# Substitutions in a minibinder against an Oceanospirillaceae thioesterase domain

The target was a putative thioesterase domain-containing protein from Oceanospirillaceae.

Target sequence: MAPEMKGPTDIADFQHWLLGQIPLLNHMGLGSFDYDGQQLVIPAALGPNVNDKGTGFGGSQATLATLCGWSLITLLLSEQGLDCDLVIADSQLKYLLPVDADFIARTQLPDSPAIDAFLDRLRSRGRARLDLAIEVCQGERVAMRMTGAYVALLR

Starting binder sequence: GKEFLIEQLDEIMDFLAENKENEEVMGEMSIGLNPKEREEFKEIVDYAASPGADPLVFMKKLKAAPKVRISILDKFFEDDDEKFKRFKEEWDQ

Computed backbone of the complex, before any changes:
């Protein structure tokens, strides 16, 4: 169960819990999560994520982006006091530029009507879908864009 | 009232039977279900597709498998929130 979140200052506890739940993440050179209540940024070091050409492995980028969206929605649900199972149901990725240094994944909550609709359906039906746009960036350059469809189910 | 609930249960069974071999539709309803719940889902779909399936037996099976019920109802009523609300009111009685 994710830690109870009351605001962005709890993000370090969330990250600690997450690393305990998903052992792969301990091998990905993750930096400190940066969360402001709307946007989540997850940094990753290039080194453990290199491909055979010395650039960022596409699979690591996909993993980081998927995790970023998953974590943002988990934070939202925890702050709403909703105990849910959360899975990704569908995603599409477009690789735009190679990654040759440390990189980040970032995503933000969609506009309030979409969030309200998601939460209303989740509360009324026990299940709801939320789509996110996620980016993998090196500095100011967007190296990869992902759309992810996440499904929450009330426990 | 009760006639609406029975009619909807029949339509839900028809929907499951019609889509039993549709991997995309079945897959969508299976998202987030654990292995036990996936077994319950398969049993419920198989029952719905069987000859002479009884809506009252189907209702009992749905009551016993709450996560499967949630997934099936969300898909069946996905574009009709008012009909879902009416169904849930009758279901909860």
């Amino acid at each position: 169960m994710a830690p109870e979140m009351k605001g962005p200052t709890d993000i370090a506890d969330f990250q600690h819990w997450l690393l305990g739940q998903i052992p792969l993440l301990n091998h990905m050179g993750l930096g400190s999560f940066d969360y402001d209540g709307q946007q989540l940024v997850i940094p990753a070091a290039l080194g453990p994520n290199v491909n055979d050409k010395g650039t960022g492995f596409g699979g690591s980028q996909a993993t980081l982006a998927t995790l970023c969206g998953w974590s943002l929605i988990t934070l939202l649900l925890s702050e709403q006091g909703l105990d849910c199972d959360l899975v990704i149901a569908d995603s599409q990725l477009k690789y735009l530029l190679p990654v040759d240094a440390d990189f980040i994944a970032r995503t933000q909550l969609p506009d309030s009507p979409a969030i309200d609709a998601f939460l209303d359906r989740l509360r009324s039906r026990g299940r709801a879908r939320l789509d996110l746009a996620i980016e993998v960036c090196q500095g100011e350059r967007v190296a990869m864009r992902m759309t992810g469809a996440y499904v929450a189910l009330l426990r | 009232g009760k006639e609406f609930l029975i009619e909807q249960l029949d339509e839900i069974m028809d929907f499951l039977a019609e889509n039993k071999e549709n991997e995309e539709v079945m897959g969508e309803m299976s998202i987030g279900l654990n292995p036990k719940e996936r077994e319950e889902f398969k049993e419920i779909v198989d029952y719905a597709a069987s000859p002479g399936a009884d809506p009252l037996v189907f209702m009992k099976k749905l009551k016993a498998a709450p996560k499967v019920r949630i997934s099936i109802l969300d898909k069946f009523f996905e574009d009709d929130d008012e009909k879902f609300k009416r169904f849930k009111e009758e279901w909860d009685q």

All structures and binding changes described here were computed predictions, not measurements.

## Step 1: Asp74→Gly

Asp74, in the binder's fifth helix, formed salt bridges with the target's Arg121, Arg125 and Arg127. It also packed against Arg127 and hydrogen-bonded to Arg125 through its backbone. With glycine there, the binder was predicted to be far looser than the reference, the best design so far and here the starting sequence. No reliable pose emerged, probably because the arginine cluster had lost its central counter-charge.

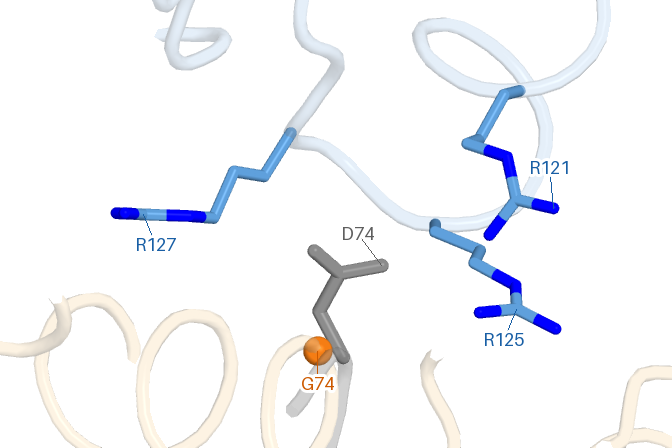
Asp74→Gly beside Arg121, Arg125 and Arg127, with the old side chain gray, the new one orange and target residues blue. Only one of the repeated predictions is pictured each time, with dashes for its possible hydrogen bonds; a bond that most other predictions lack is treated as absent in the text.

## Step 2: Asp74→Tyr

Tyrosine next replaced the aspartate that bridged the three target arginines. This variant was expected to lose much of its affinity. It could not be placed with confidence, suggesting that an aromatic ring, although able to stack on arginine, was no substitute for a carboxylate.

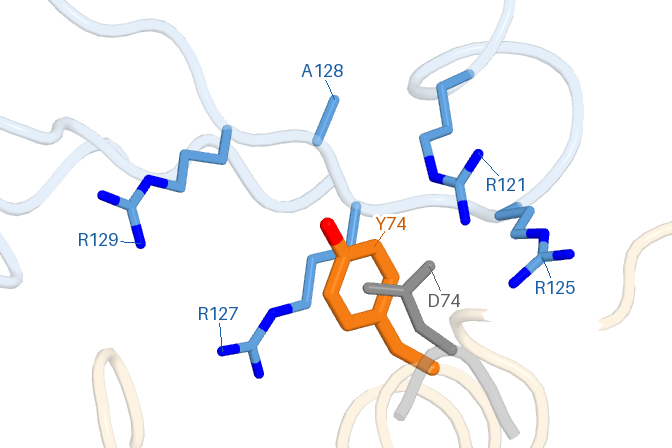
Asp74→Tyr with the target's Arg121, Arg125 and Arg127 to Arg129.

## Step 3: Phe84→Leu

Phe84, in the binder's sixth helix, rested against the target's Arg125. Benchmarked against the reference, the leucine variant ranked lower for predicted binding. Leucine still touched Arg125, and the binder's Lys88 gained a hydrogen bond to the backbone of the target's Ser124. A flat ring may have suited the arginine better than a branched aliphatic group.

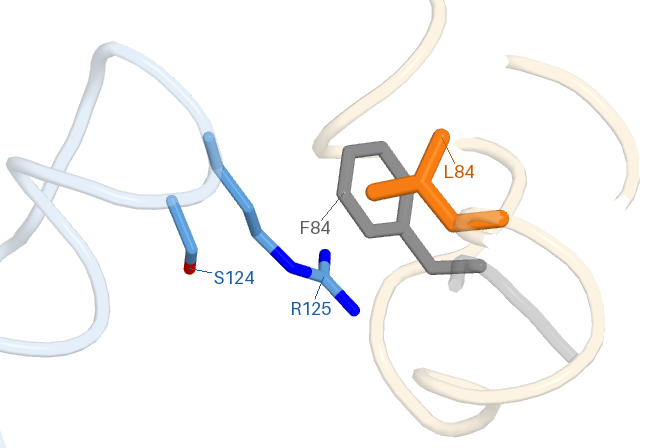
Phe84→Leu near the target's Ser124 and Arg125.

## Step 4: Glu28→Arg

Glu28, in the binder's second helix, made a backbone hydrogen bond to the target's Arg127. With arginine, the binder was modelled as looser than the reference. The bond survived, so the contacts did not explain the loss. Giving up a negative charge near an arginine-rich surface was one possible cause.

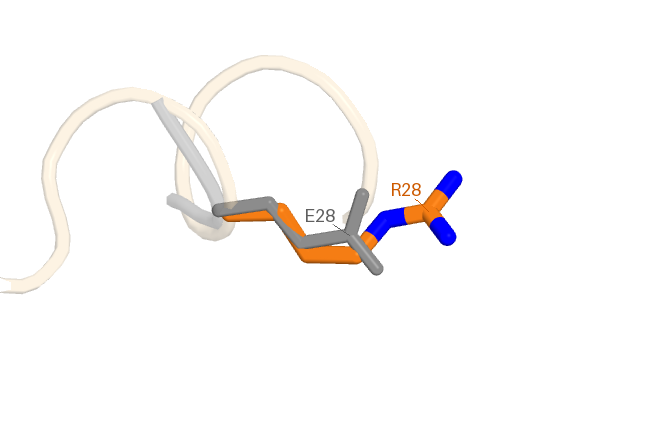
Glu28→Arg, with no target residue close enough to be drawn.

## Step 5: Phe77→Tyr

Phe77, in the binder's fifth helix, hydrogen-bonded to the target's Arg125 through its backbone. The tyrosine variant was expected to keep roughly the affinity of the reference and was not adopted. The bond persisted, and the added hydroxyl apparently found no partner on the target.

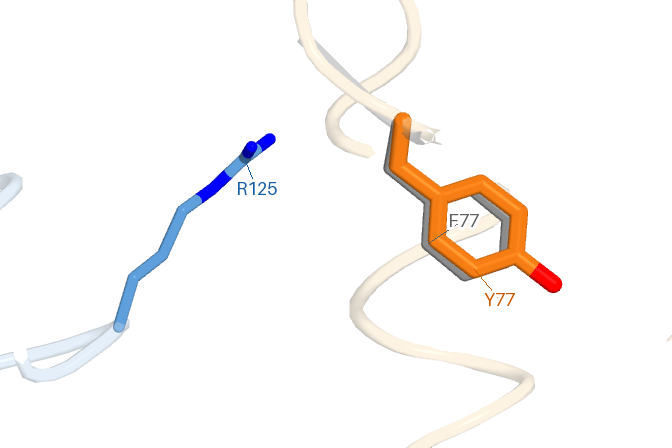
Phe77→Tyr beside the target's Arg125.

## Step 6: Phe77→Trp and Asp81→Leu

Both binder residues engaged the target's Arg125, Phe77 through its backbone and Asp81, in the sixth helix, through a salt bridge. The double variant ranked far below the reference for predicted binding. Trp77 kept its bond, but Leu81 only grazed Arg125, and the binder's Asp74 lost its backbone bond to that residue. The missing salt bridge was a plausible cause, though the bulk of tryptophan could have contributed.

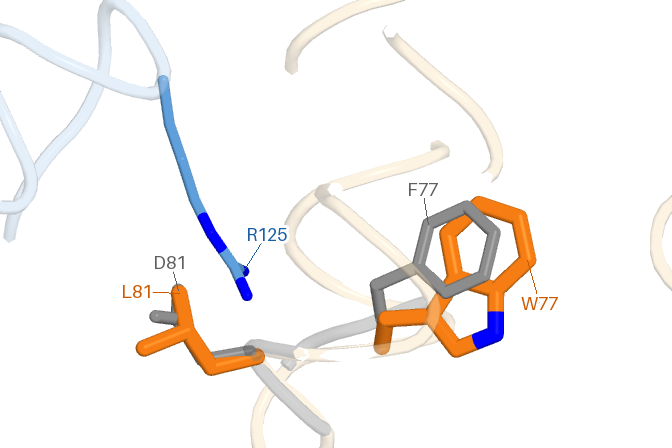
Phe77→Trp and Asp81→Leu around the target's Arg125.

## Step 7: Asp74→Trp

Tryptophan was placed at binder position 74, where aspartate paired with the target's Arg121, Arg125 and Arg127. Binding was predicted to be much looser than in the reference. No dependable pose was found, consistent with this site needing charge more than a broad packing surface.

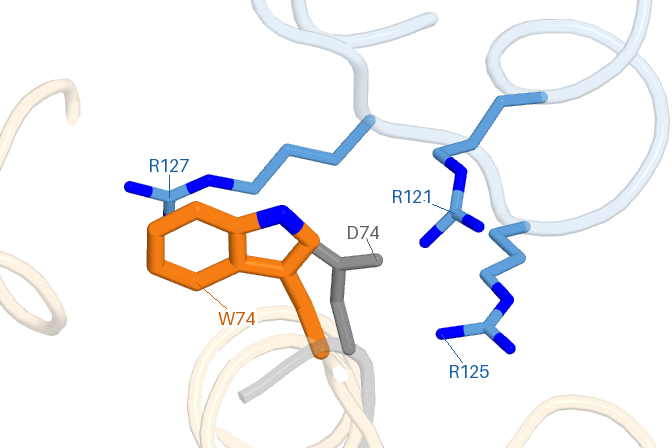
Asp74→Trp among the target's Arg121, Arg125 and Arg127.

## Step 8: Asp74→Glu

This substitution lengthened the binder's arginine-bridging side chain by one methylene while preserving its charge. The variant was expected to lose affinity, though less than with the uncharged replacements. Glu74 retained salt bridges to the target's Arg121 and Arg125 and packed on Arg127, but lost the bridge to Arg127 and the backbone bond to Arg125. Aspartate's shorter reach seemed to fit all three partners at once.

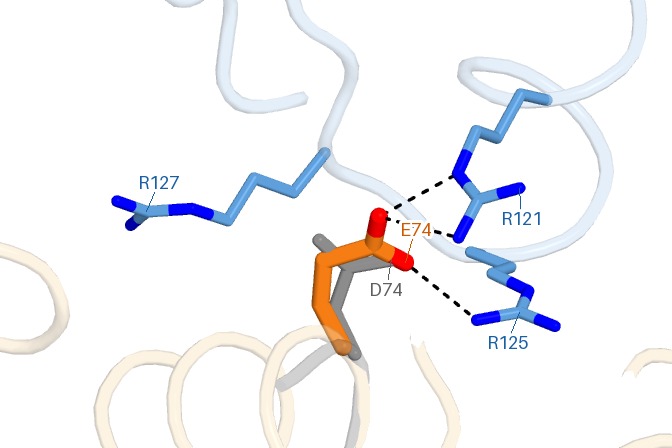
Asp74→Glu with the target's Arg121, Arg125 and Arg127.

## Step 9: Ile31→Phe

Ile31, in the binder's second helix, lay against Ala89 and Val151 on the target's strands. Compared with the reference, the phenylalanine variant ranked lower for predicted binding. The ring contacted the target's Val87, Ile88 and Ala89. The binder's Ser71 gained a hydrogen bond to the target's Arg127, while Asp74 lost its salt bridge there, so the larger residue may have disturbed the charged network.

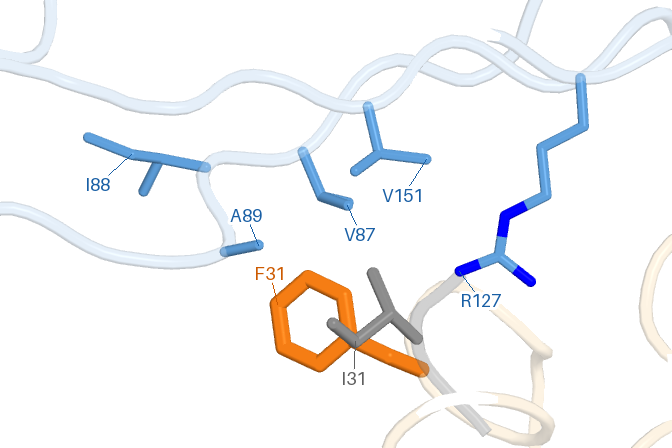
Ile31→Phe near the target's Val87, Ile88, Ala89, Arg127 and Val151.

## Step 10: Asp81→Glu and Phe84→Leu

In the binder's sixth helix, Asp81 formed a salt bridge with the target's Arg125 and Phe84 packed against it. The doubly substituted binder was modelled as far looser than the reference. Glu81 nevertheless bridged both Arg121 and Arg125, Leu84 still touched Arg125, and the binder's Lys88 again bonded to the target's Ser124 backbone. Because Phe84→Leu alone had cost less, glutamate probably added to the loss, for reasons the contacts did not reveal.

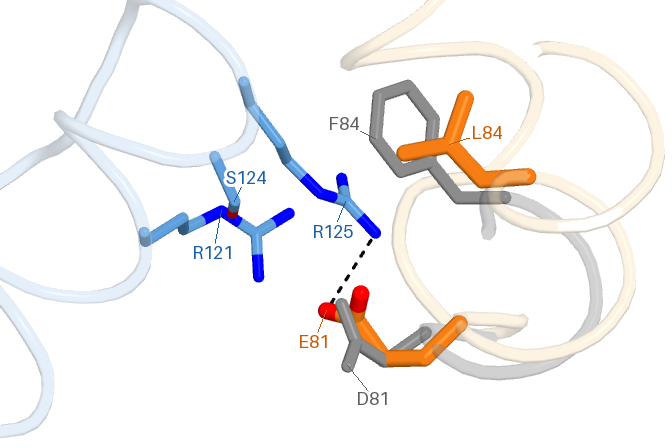
Asp81→Glu and Phe84→Leu with the target's Arg121, Ser124 and Arg125.

## Step 11: Gly32→Val

Gly32, in a loop after the binder's second helix, made only marginal contact with the target's Val87 and Leu153. The valine variant was expected to gain affinity and became the new reference. Val32 packed against the target's Asp85, Val87, Val151 and Leu153, apparently filling vacant space over a largely hydrophobic patch. Elsewhere in the binder, Ile31 shifted from Val151 to Val87, and Lys67 and Ile70 both reached Leu153.

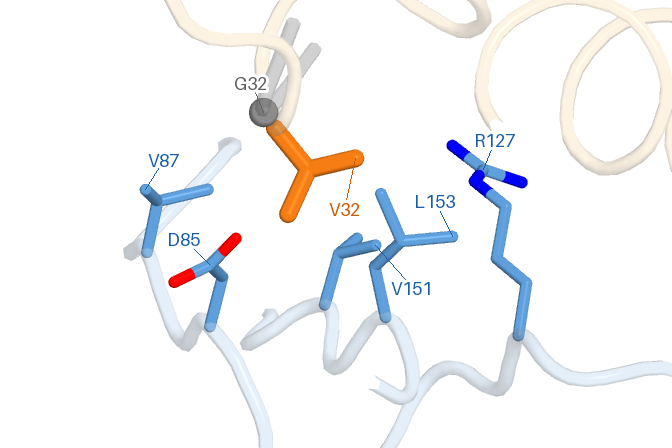
Gly32→Val over the target's Asp85, Val87, Val151 and Leu153.

## Step 12: Glu78→Phe and Asp81→Ser

The binder's loop residue Glu78 made a backbone hydrogen bond to the target's Arg121, while Asp81 paired with Arg125. Set against the Val32 reference, the variant ranked lower for predicted binding. Phe78 kept the bond and added packing on Arg121, but Ser81 scarcely reached Arg125. Removing two carboxylates beside the arginines likely outweighed the new packing, although their separate costs were unknown.

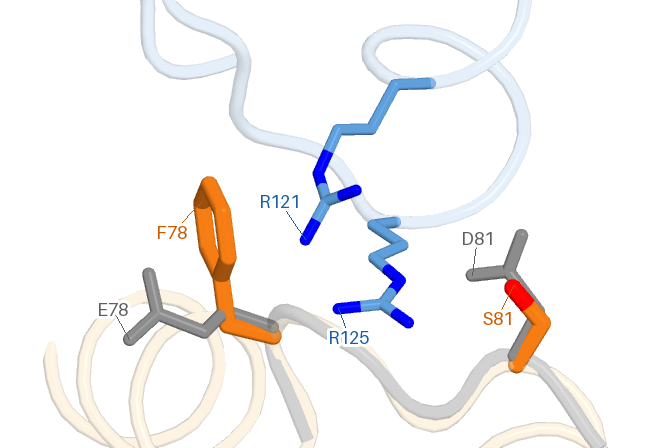
Glu78→Phe and Asp81→Ser beside the target's Arg121 and Arg125.

## Step 13: Val32→Tyr and Ile70→Arg

The binder's Val32 covered the strand patch, and Ile70, in its fifth helix, touched the target's Gly126 and Leu153. The variant was predicted to be far looser than the reference. It had no trustworthy pose. Tyrosine may have overfilled the patch, or arginine may have been repelled by the target's nearby arginines.

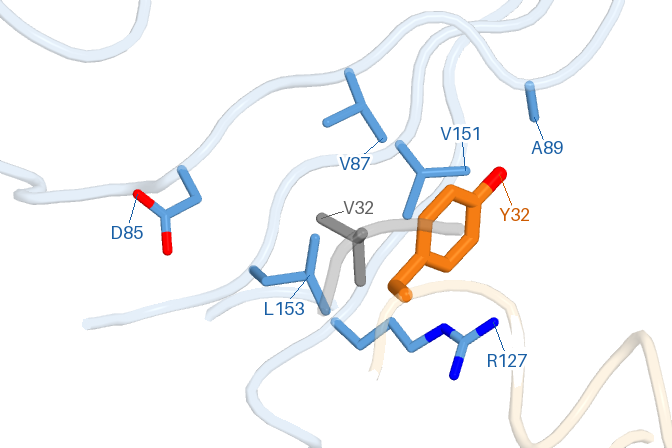
Val32→Tyr with the target's Asp85, Val87, Val151 and Leu153.

## Step 14: Val32→Ile and Phe77→Leu

In the binder, Val32 contacted the target's Asp85, Val87, Val151 and Leu153, and the Phe77 backbone bonded to Arg125. The variant was expected to roughly match the affinity of the reference, which was retained. Ile32 kept those contacts and added the target's Leu86, while Leu77 preserved the backbone bond. Both substitutions appeared tolerated, unless opposing effects cancelled.

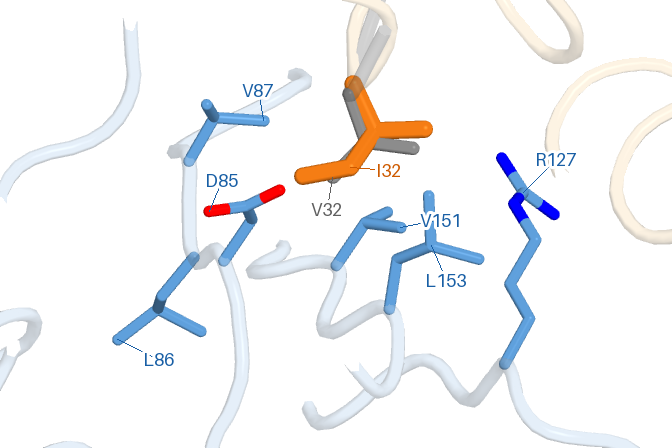
Val32→Ile near the target's Asp85, Leu86, Val87, Val151 and Leu153.

## Step 15: Lys67→Phe and Phe84→Tyr

Lys67, in the binder's fifth helix, packed against the target's Leu153 and Arg155, and Phe84 against Arg125. Benchmarked against the reference, the variant ranked higher for predicted binding, and both substitutions were carried forward. The new residues kept the same partners, and Glu37, in the binder's third helix, gained a salt bridge with Arg155. Phe67 may have suited leucine while removing a positive charge beside Arg155, but neither substitution was tested alone.

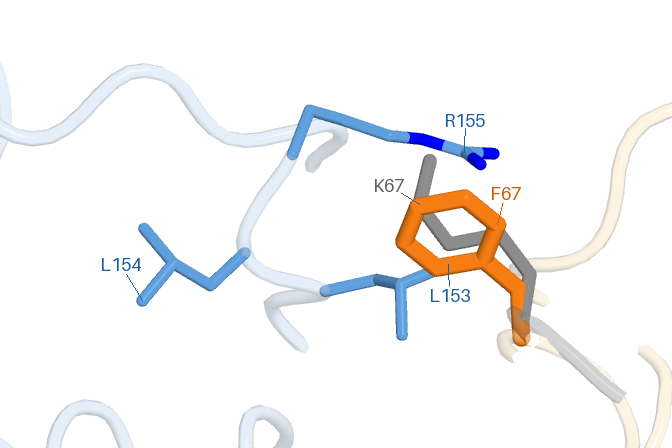
Lys67→Phe beside the target's Leu153, Leu154 and Arg155.

## Step 16: Asp74→Lys

Lysine reversed the charge of the binder residue that paired with the target's Arg121, Arg125 and Arg127. The binder was modelled as far looser than the updated reference. No convincing pose remained, presumably because repulsion had replaced the salt bridges.

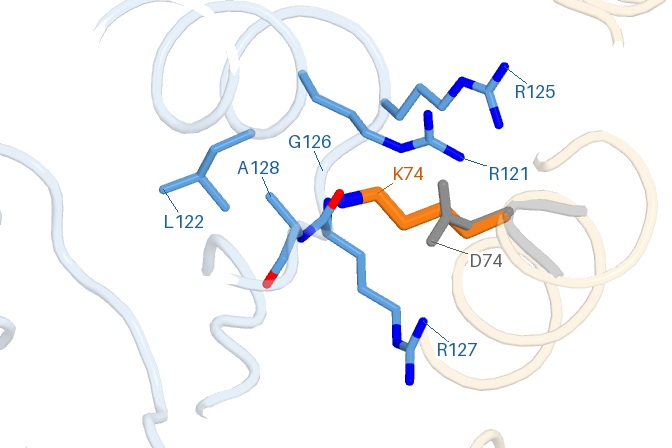
Asp74→Lys laid onto the earlier design's pose, with the target's Arg121, Arg125 and Arg127.

## Step 17: Glu28→Ala and Ile70→Leu

The binder's Glu28 bonded to the target's Arg127 through its backbone, and Ile70 now packed only on Gly126. The variant was expected to lose affinity, leaving the reference unchanged. Ala28 kept its bond, but Leu70 merely brushed the target's Arg125, Gly126 and Arg127. The binder's Ser71 and Met29 backbone gained hydrogen bonds to Arg127. Poorer packing at 70, the lost charge at 28, or both may have outweighed these additions.

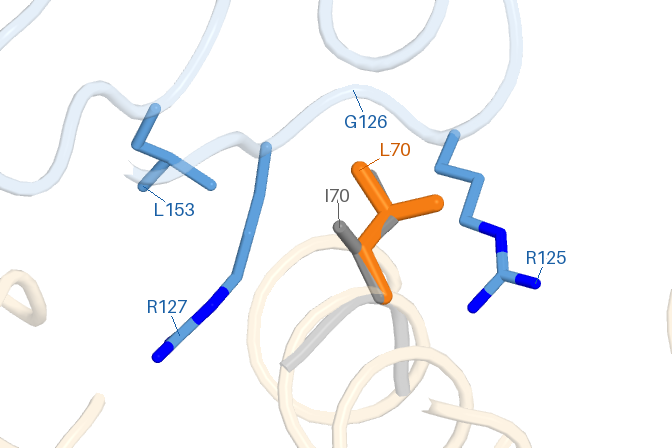
Ile70→Leu near the target's Arg125, Gly126, Arg127 and Leu153.

## The resulting design and the target's preferences

The best design came from step 15 and carried Gly32→Val, Lys67→Phe and Phe84→Tyr. It was predicted to bind far better than the starting design, through a confidently modelled interface.

Final binder sequence: GKEFLIEQLDEIMDFLAENKENEEVMGEMSIVLNPKEREEFKEIVDYAASPGADPLVFMKKLKAAPFVRISILDKFFEDDDEKYKRFKEEWDQ

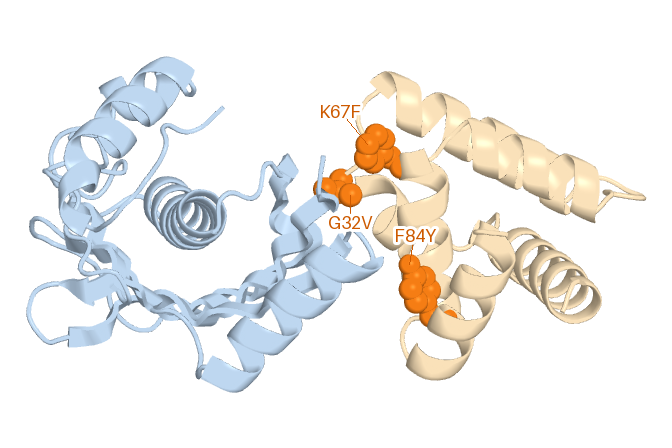
The final complex, with the target pale blue, the binder pale orange and side chains that differ from the start as orange spheres.

The predictions favored, above all, an aspartate at binder position 74 to engage the target's Arg121, Arg125 and Arg127. They also favored an aromatic residue at 84 against Arg125 and keeping Asp81, although that position changed only in pairs. Binder positions 28, 77 and 78 contributed backbone hydrogen bonds. Position 77 tolerated tyrosine and apparently leucine, whereas the glutamates at 28 and 78 seemed worth retaining.

On the target's strand patch of Val87, Val151 and Leu153, the predictions favored compact branched side chains from the binder: isoleucine at 31 and valine, or perhaps isoleucine, at 32. Ile70 against the target's Gly126 also appeared worth keeping, and Phe67 against Leu153 and Arg155 was supported in combination with Tyr84. The predictions argued against every tested replacement of Asp74, added positive charge near the arginines, leucine at 84, and bulky rings at 31 and possibly 32.